Side-chain substitutions in a minibinder against a bacterial nucleotidyltransferase

The starting design was a helical minibinder of 76 residues that lay against its target, a bacterial nucleotidyltransferase, mainly along helix 2, with support from helix 3. All structures and binding effects described here were computed with a model rather than measured.

Target sequence: MAAQPDPRLTRFREELLPIIMRVFAPDRVIAFGSRTRGEALRSSDLDLIVVARSFANVPWVDRQARVQEAIGAPFAMDFLCYTPEEFARKVEEFGVVQTAARTGIVLHPAAA

Starting binder sequence: MTPREAGLRFLEAARAAVRARMAQGVSDRVAQGLRRHVRWLAAYIDHVADLGIGLEEAEAGYRKLFRRLEDFIRAN

Predicted complex (target, then binder):
């Protein structure tokens, strides 16, 4: 039996993810954090990892701002943005990226 | 001083600034924003170490992220 979906995650998936797909052509988008575990407060951030080759041309410190600007973020979101090579390395190390890859919801690619 | 050691000093300062703001009382939204800025700085420190970014470039990034935290605190 499916739990009631998180409304911010649903809105992101339906309205904002398509924009991210068009602008950044990401290899992977992962939701993680409290909203994926049913622990979210109403005001909790939606936590996302975005993996895209195009981030290689953007200083790490500016990547999240580029994503927020592209989507016109309508509520609080936190983006951790990596190139595929960076993500592959981080996934093998203990930390937030490994945890998100193991326990998060993979929004792209869909249902693989 | 290594780029990582410099980053850890910025992270300590960021955590101190967040504690001070939290002590004044904050909404859940502001608390999450404060934690988000600390997470960004911590993630950048790891990135600096992973890519071997030199001290001068690393410090410029740390200052940029720290300023964003300061701006957030001032606005909230």
């Amino acid at each position: 039996m499916a739990a009631q979906p998180d409304p911010r995650l649903t809105r992101f998936r339906e309205e904002l993810l398509p924009i991210i797909m068009r602008v950044f052509a990401p290899d992977r988008v992962i939701a993680f954090g409290s909203r994926t575990r049913g622990e979210a407060l109403r005001s909790s951030d939606l936590d996302l990892i975005v993996v895209a080759r195009s981030f290689a041309n953007v200083p790490w410190v500016d990547r999240q701002a580029r994503v927020q600007e592209a989507i016109g973020a309508p509520f609080a979101m936190d983006f951790l943005c990596y190139t595929p090579e960076e993500f592959a390395r981080k996934v093998e190390e203990f930390g937030v990226v490994q945890t998100a890859a193991r326990t998060g919801i993979v929004l792209h690619p869909a249902a693989a | 001083m290594t780029p990582r050691e410099a980053g850890l000093r910025f992270l300590e300062a960021a955590r101190a600034a967040v504690r001070a703001r939290m002590a004044q009382g904050v909404s859940d939204r502001v608390a999450q924003g404060l934690r988000r800025h600390v997470r960004w700085l911590a993630a950048y420190i790891d990135h600096v170490a992973d890519l071997g970014i030199g001290l001068e470039e690393a410090e410029a990034g740390y200052r940029k992220l720290f300023r964003r935290l300061e701006d957030f605190i001032r606005a909230n």

Along helix 2, binder Arg36 formed a salt bridge with target Asp45, and binder Arg39 with target Asp47 and Asp78. Binder Trp40 hydrogen-bonded to target Gln64 and Asp78. Further along, binder Ala43, Tyr44 and His47 gathered around target Trp60, and binder Asp46 and Asp50 paired with target Lys90. From helix 3, binder Leu65 rested on target Val61, while binder Lys64 and Arg68 paired with target Asp62. Each trial altered the binder in the best design so far, called the parent.

Trial 1. Gln32→Thr, Arg39→Tyr and His47→Thr together lowered predicted affinity. In the parent, Gln32 grazed the target loop around Ser43, Arg39 bridged two target aspartates, and His47 lay against target Trp60. The variant could not be placed reliably, so its contacts are unknown. Removing a positive charge from an acidic patch is a plausible cost, but the three effects cannot be separated.

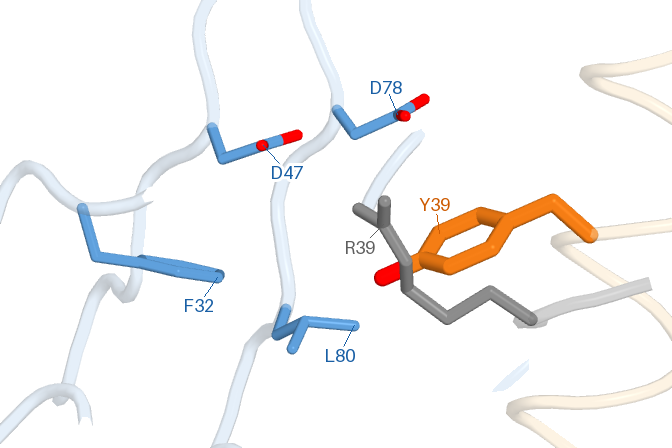
Binder Arg39→Tyr, with the old side chain in gray, the new one in orange, and target Phe32, Asp47, Asp78 and Leu80 in blue. Only one of the repeated predictions is pictured each time, with dashes for its possible hydrogen bonds; some don't hold up in repeat predictions, and the text doesn't count them.

Trial 2. With Arg29→Lys, Arg36→Gly and Tyr44→Leu, predicted affinity fell. Arg29 had only brushed target Ser43, but Arg36 had paired with target Asp45, and Tyr44 had covered target Trp60 and Val61. No dependable binding mode emerged. Glycine removes the charge and tends to destabilize helices, while leucine offers less surface than tyrosine; either could have contributed.

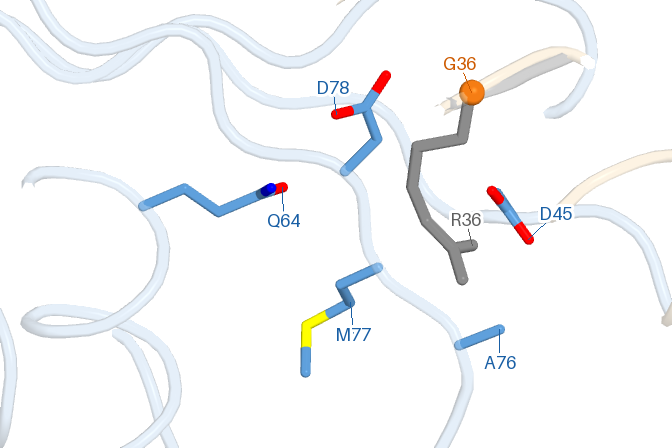
Binder Arg36→Gly, superposed on the parent's pose, with target Asp45, Gln64 and Asp78.

Trial 3. Gly61→Tyr gave a predicted loss. This helix 3 glycine had made glancing contact with target Val61, and the variant's position on the target was uncertain. There may be too little room here for an aromatic ring.

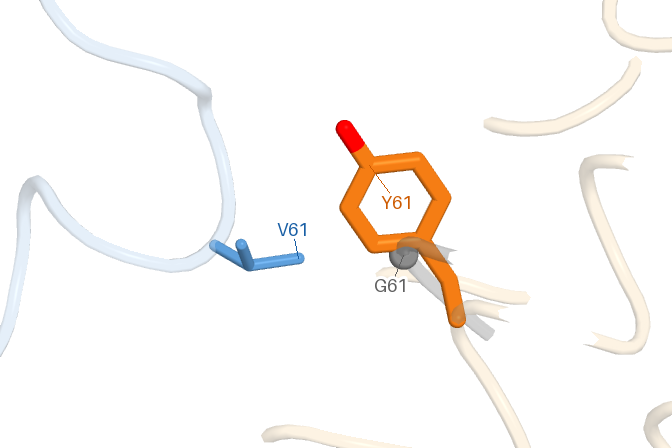
Binder Gly61→Tyr beside target Val61.

Trial 4. Ala43→Val raised predicted affinity sharply, and the variant became the parent. Alanine had sat against target Trp60, whereas valine lightly touched both Trp60 and Leu80. Elsewhere, binder Gln32 gained hydrogen bonds to target Ser43, and some contacts dropped out, including the salt bridge from binder Arg39 to target Asp47. A slightly larger nonpolar group probably suits this hydrophobic patch, although the contacts do not explain so large a gain.

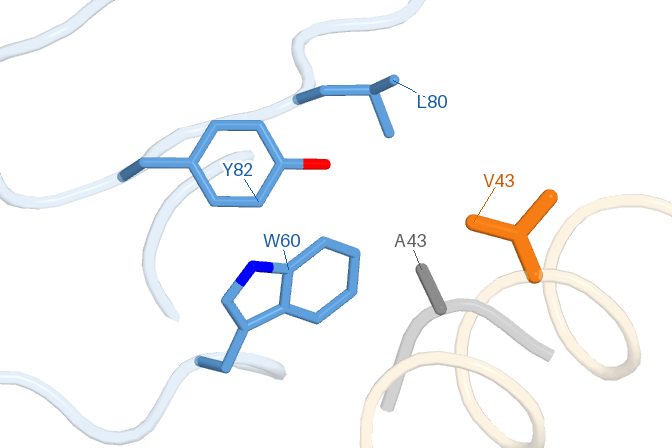
Binder Ala43→Val with target Trp60, Leu80 and Tyr82.

Trial 5. Arg29→Glu left predicted affinity essentially unchanged and was not kept. Neither side chain made a persistent contact with the target, which probably explains why the charge reversal was tolerated.

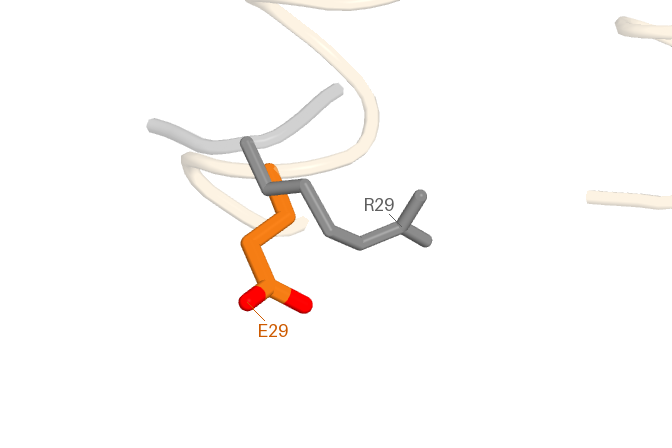
Binder Arg29→Glu, with no target residue near enough to be drawn.

Trial 6. Met22→Arg, Val26→Pro and Trp40→Gln brought a predicted gain, and all three were carried forward. Positions 22 and 26 had no stable target contact before or after. Trp40 had leaned on target Trp60, Gln64, Asp78 and Leu80; glutamine stayed against Trp60 and hydrogen-bonded to Asp78 and the backbone of Phe79. Binder Arg36 and Arg39 also settled against target Asp78 and Phe32, respectively, while binder Gln32 shifted from target Ser43 to Ser44. An amide seems well matched to the polar groups of the target strand, but the other two substitutions may have helped through the binder's fold.

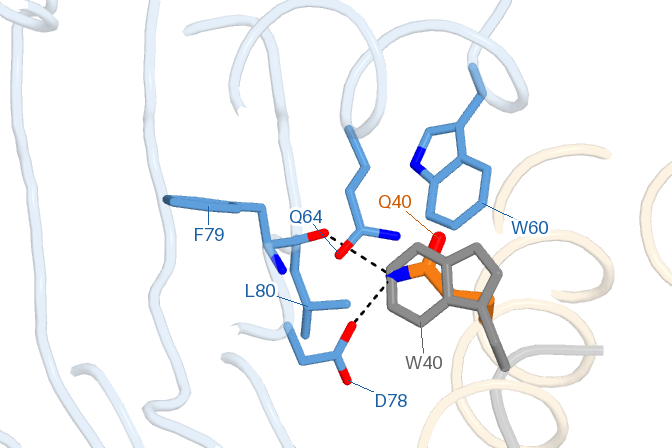
Binder Trp40→Gln among target Trp60, Gln64, Asp78, Phe79 and Leu80.

Trial 7. After Arg29→Tyr, Arg36→Glu and Arg68→Leu, predicted affinity was lower. Tyr29 remained peripheral. Glu36 replaced a salt bridge with a negative charge close to target Asp45, Asp47 and Asp78. Leu68 gave up both the salt bridge to target Asp62 and the hydrogen bond to the backbone of target Val61. Repulsion and lost charge pairing are likely causes, in unknown proportions.

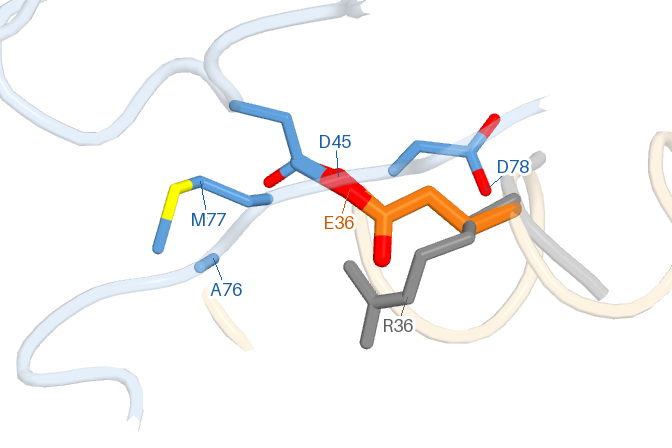
Binder Arg36→Glu with target Asp45, Ala76, Met77 and Asp78.

Trial 8. Arg29→Glu, now made in the newer parent, produced no appreciable change in predicted affinity, so arginine stayed. Both side chains merely skimmed target Ser43, as expected for a position on the rim.

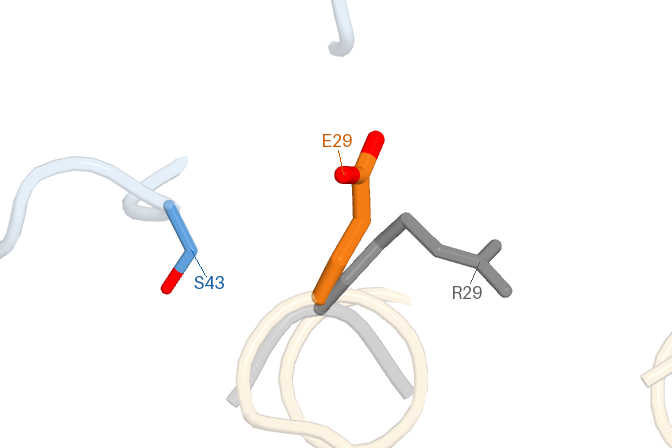
Binder Arg29→Glu near target Ser43.

Trial 9. With Leu51→Gln, predicted affinity rose, and the substitution was kept. Leucine had been just within reach of target Glu86 and Arg89, and glutamine retained only a light contact with Glu86. Further back along the helix, binder Gln40 gained a hydrogen bond to target Gln64. A polar residue may be more comfortable beside this charged surface, though the benefit could be indirect.

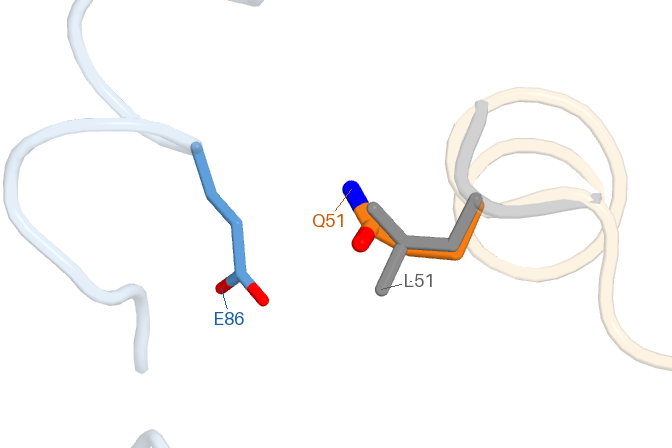
Binder Leu51→Gln beside target Glu86.

Trial 10. His47→Gln lowered predicted affinity. Both residues lay against target Trp60, but the backbone of binder Asp50 lost a hydrogen bond to target Arg89. The flat imidazole may seat this end of the helix against the indole better than a flexible amide does.

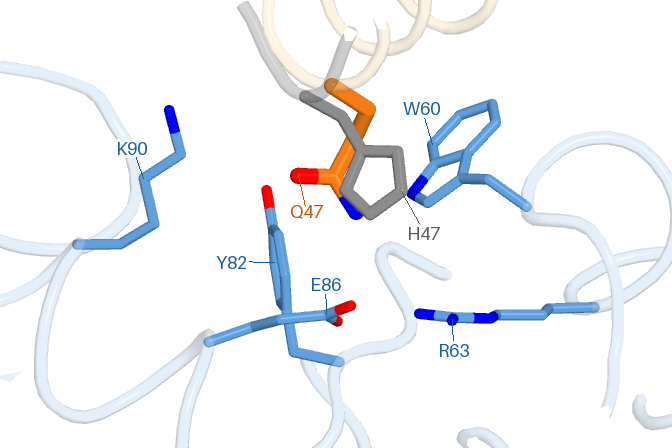
Binder His47→Gln with target Trp60, Arg63, Tyr82, Glu86 and Lys90.

Trial 11. Asp28→Ser, Gln32→Phe and Tyr44→Arg caused a large predicted loss. Position 28 let go of target Leu41, Phe32 spread across target Ser43, Ser44 and Asp45, and Arg44 took the tyrosine's place on target Trp60 and Val61. Binder Arg36 lost its salt bridge to target Asp45, and binder Gln40 its hydrogen bond to target Gln64. The phenyl ring may have disturbed these polar pairings, and a charge on the hydrophobic patch may have been costly, but neither was tested alone.

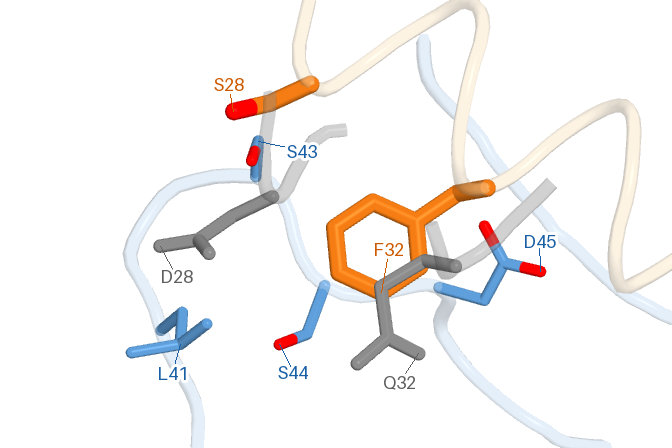
Binder Gln32→Phe and Asp28→Ser along target Leu41, Ser43, Ser44 and Asp45.

Trial 12. On Gln40→Tyr, predicted affinity fell steeply. Glutamine had hydrogen-bonded to target Gln64, Asp78 and the Phe79 backbone. Tyrosine exchanged those bonds for one to the backbone of target Trp60, with its ring against Trp60, Gln64 and Leu80. The added packing apparently could not make up for the polar network.

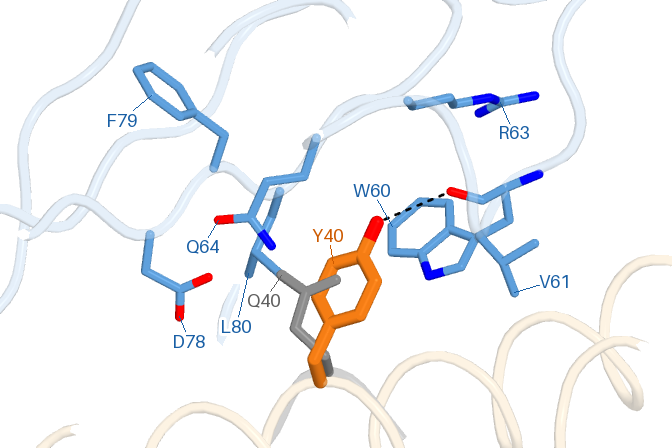
Binder Gln40→Tyr among target Trp60, Gln64, Asp78, Phe79 and Leu80.

Trial 13. Arg35→Lys made little difference to predicted affinity, and the parent stood. Arginine had formed a salt bridge with target Asp47, while lysine found no lasting partner. That bridge seems dispensable, perhaps because binder Arg39 also paired with the same aspartate.

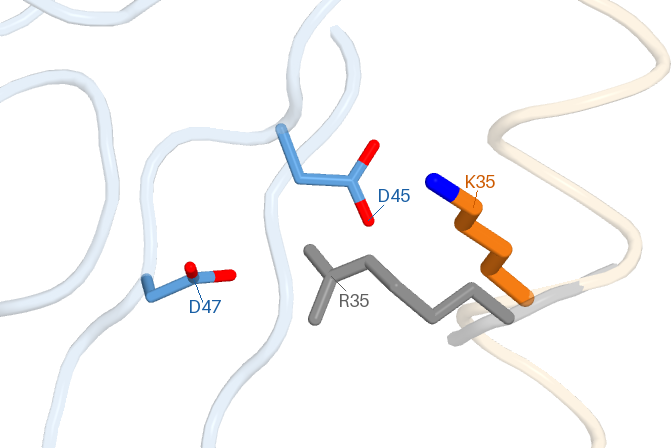
Binder Arg35→Lys with target Asp45 and Asp47.

Trial 14. Gln40→Leu resulted in lower predicted affinity. Leucine touched target Gln64 but lost the contact with Trp60 and all of the glutamine's hydrogen bonds. Since the two side chains are similar in size, this suggests that the site needs polar groups as well as a reasonable fit.

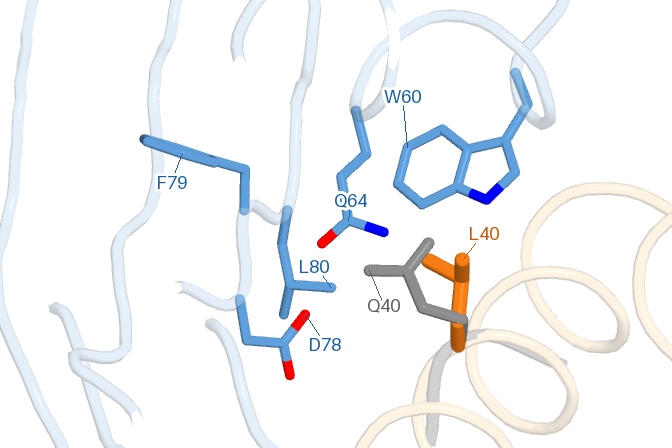
Binder Gln40→Leu with target Trp60, Gln64, Asp78, Phe79 and Leu80.

Trial 15. Gln40→Asn gave a predicted loss. Asparagine still met target Trp60 but made none of the hydrogen bonds, and binder Arg35 and Arg36 lost some contact with target Asp47 and Asp45, respectively. The same amide on a side chain one methylene shorter probably could not reach its partners.

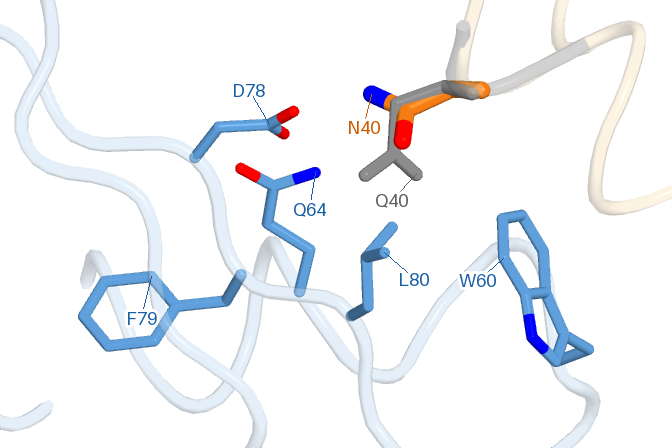
Binder Gln40→Asn with target Trp60, Gln64, Asp78, Phe79 and Leu80.

Trial 16. Arg36→His, Val43→Ala and Arg68→Lys together reduced predicted affinity. His36 hydrogen-bonded to target Gln64 and Asp78 instead of pairing with Asp45, and binder Gln40 lost its own bond to Gln64. Ala43 kept target Trp60 but no longer reached Leu80, and Lys68 lost the bonds to target Asp62 and the Val61 backbone. New hydrogen bonds from binder Asp28 and Gln32 to the target loop evidently did not compensate. Trial 4 makes the return to alanine a likely contributor, though not necessarily the only one.

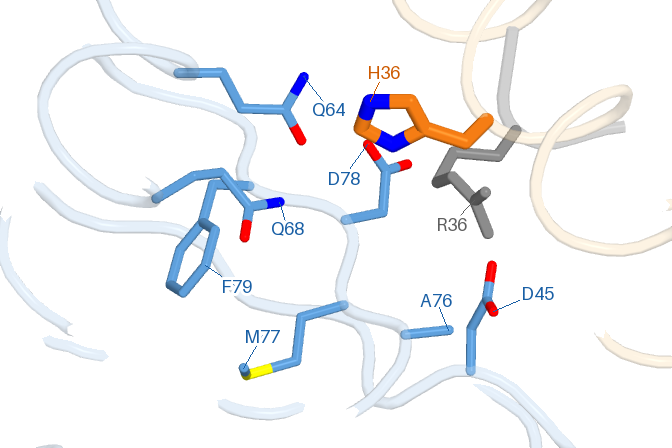
Binder Arg36→His with target Asp45, Gln64, Asp78 and their neighbours.

The best design was the one from trial 9, carrying Met22→Arg, Val26→Pro, Trp40→Gln, Ala43→Val and Leu51→Gln. Its predicted affinity was far higher than that of the starting design, and its interface was modelled with confidence.

Final binder sequence: MTPREAGLRFLEAARAAVRARRAQGPSDRVAQGLRRHVRQLAVYIDHVADQGIGLEEAEAGYRKLFRRLEDFIRAN

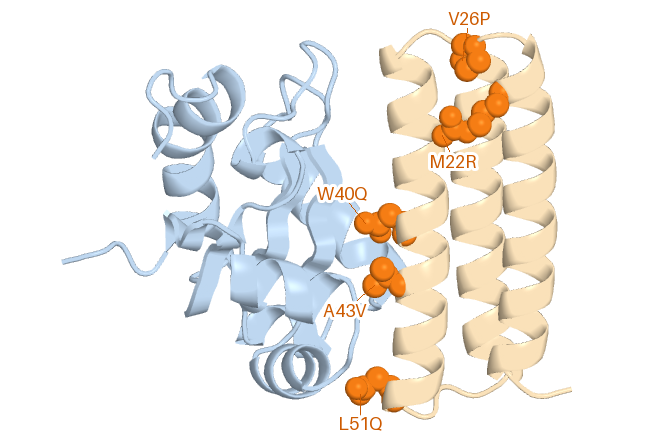
The final complex, with the target in pale blue, the binder in pale orange, and side chains that differ from the start as orange spheres.

Against this target, the predictions favor a helix that matches an acidic patch and the hydrophobic patch beside it. Binder Arg36 and Arg39 supply positive charge to target Asp45, Asp47 and Asp78. Binder Val43, Tyr44 and His47 cover target Trp60, with valine strongly preferred to alanine at 43 and histidine preferred to glutamine at 47. Between the patches, binder position 40 favors glutamine, whose amide reaches target Gln64, Asp78 and the Phe79 backbone. On the flank, binder Lys64, Leu65 and Arg68 engage target Val61 and Asp62, while binder Asp50 pairs with target Arg89 and Lys90, with polar glutamine favored over leucine at binder position 51.

The predictions argue against a shorter, aliphatic or aromatic replacement for binder Gln40, and against a bulky ring at binder position 61. They also discourage replacing binder Arg36, Arg39, Tyr44 or Arg68, particularly putting an acid among the target aspartates, although that evidence comes only from combined substitutions. There appears to be more freedom at binder position 29, which tolerated a charge reversal, and at 35, which accepted lysine.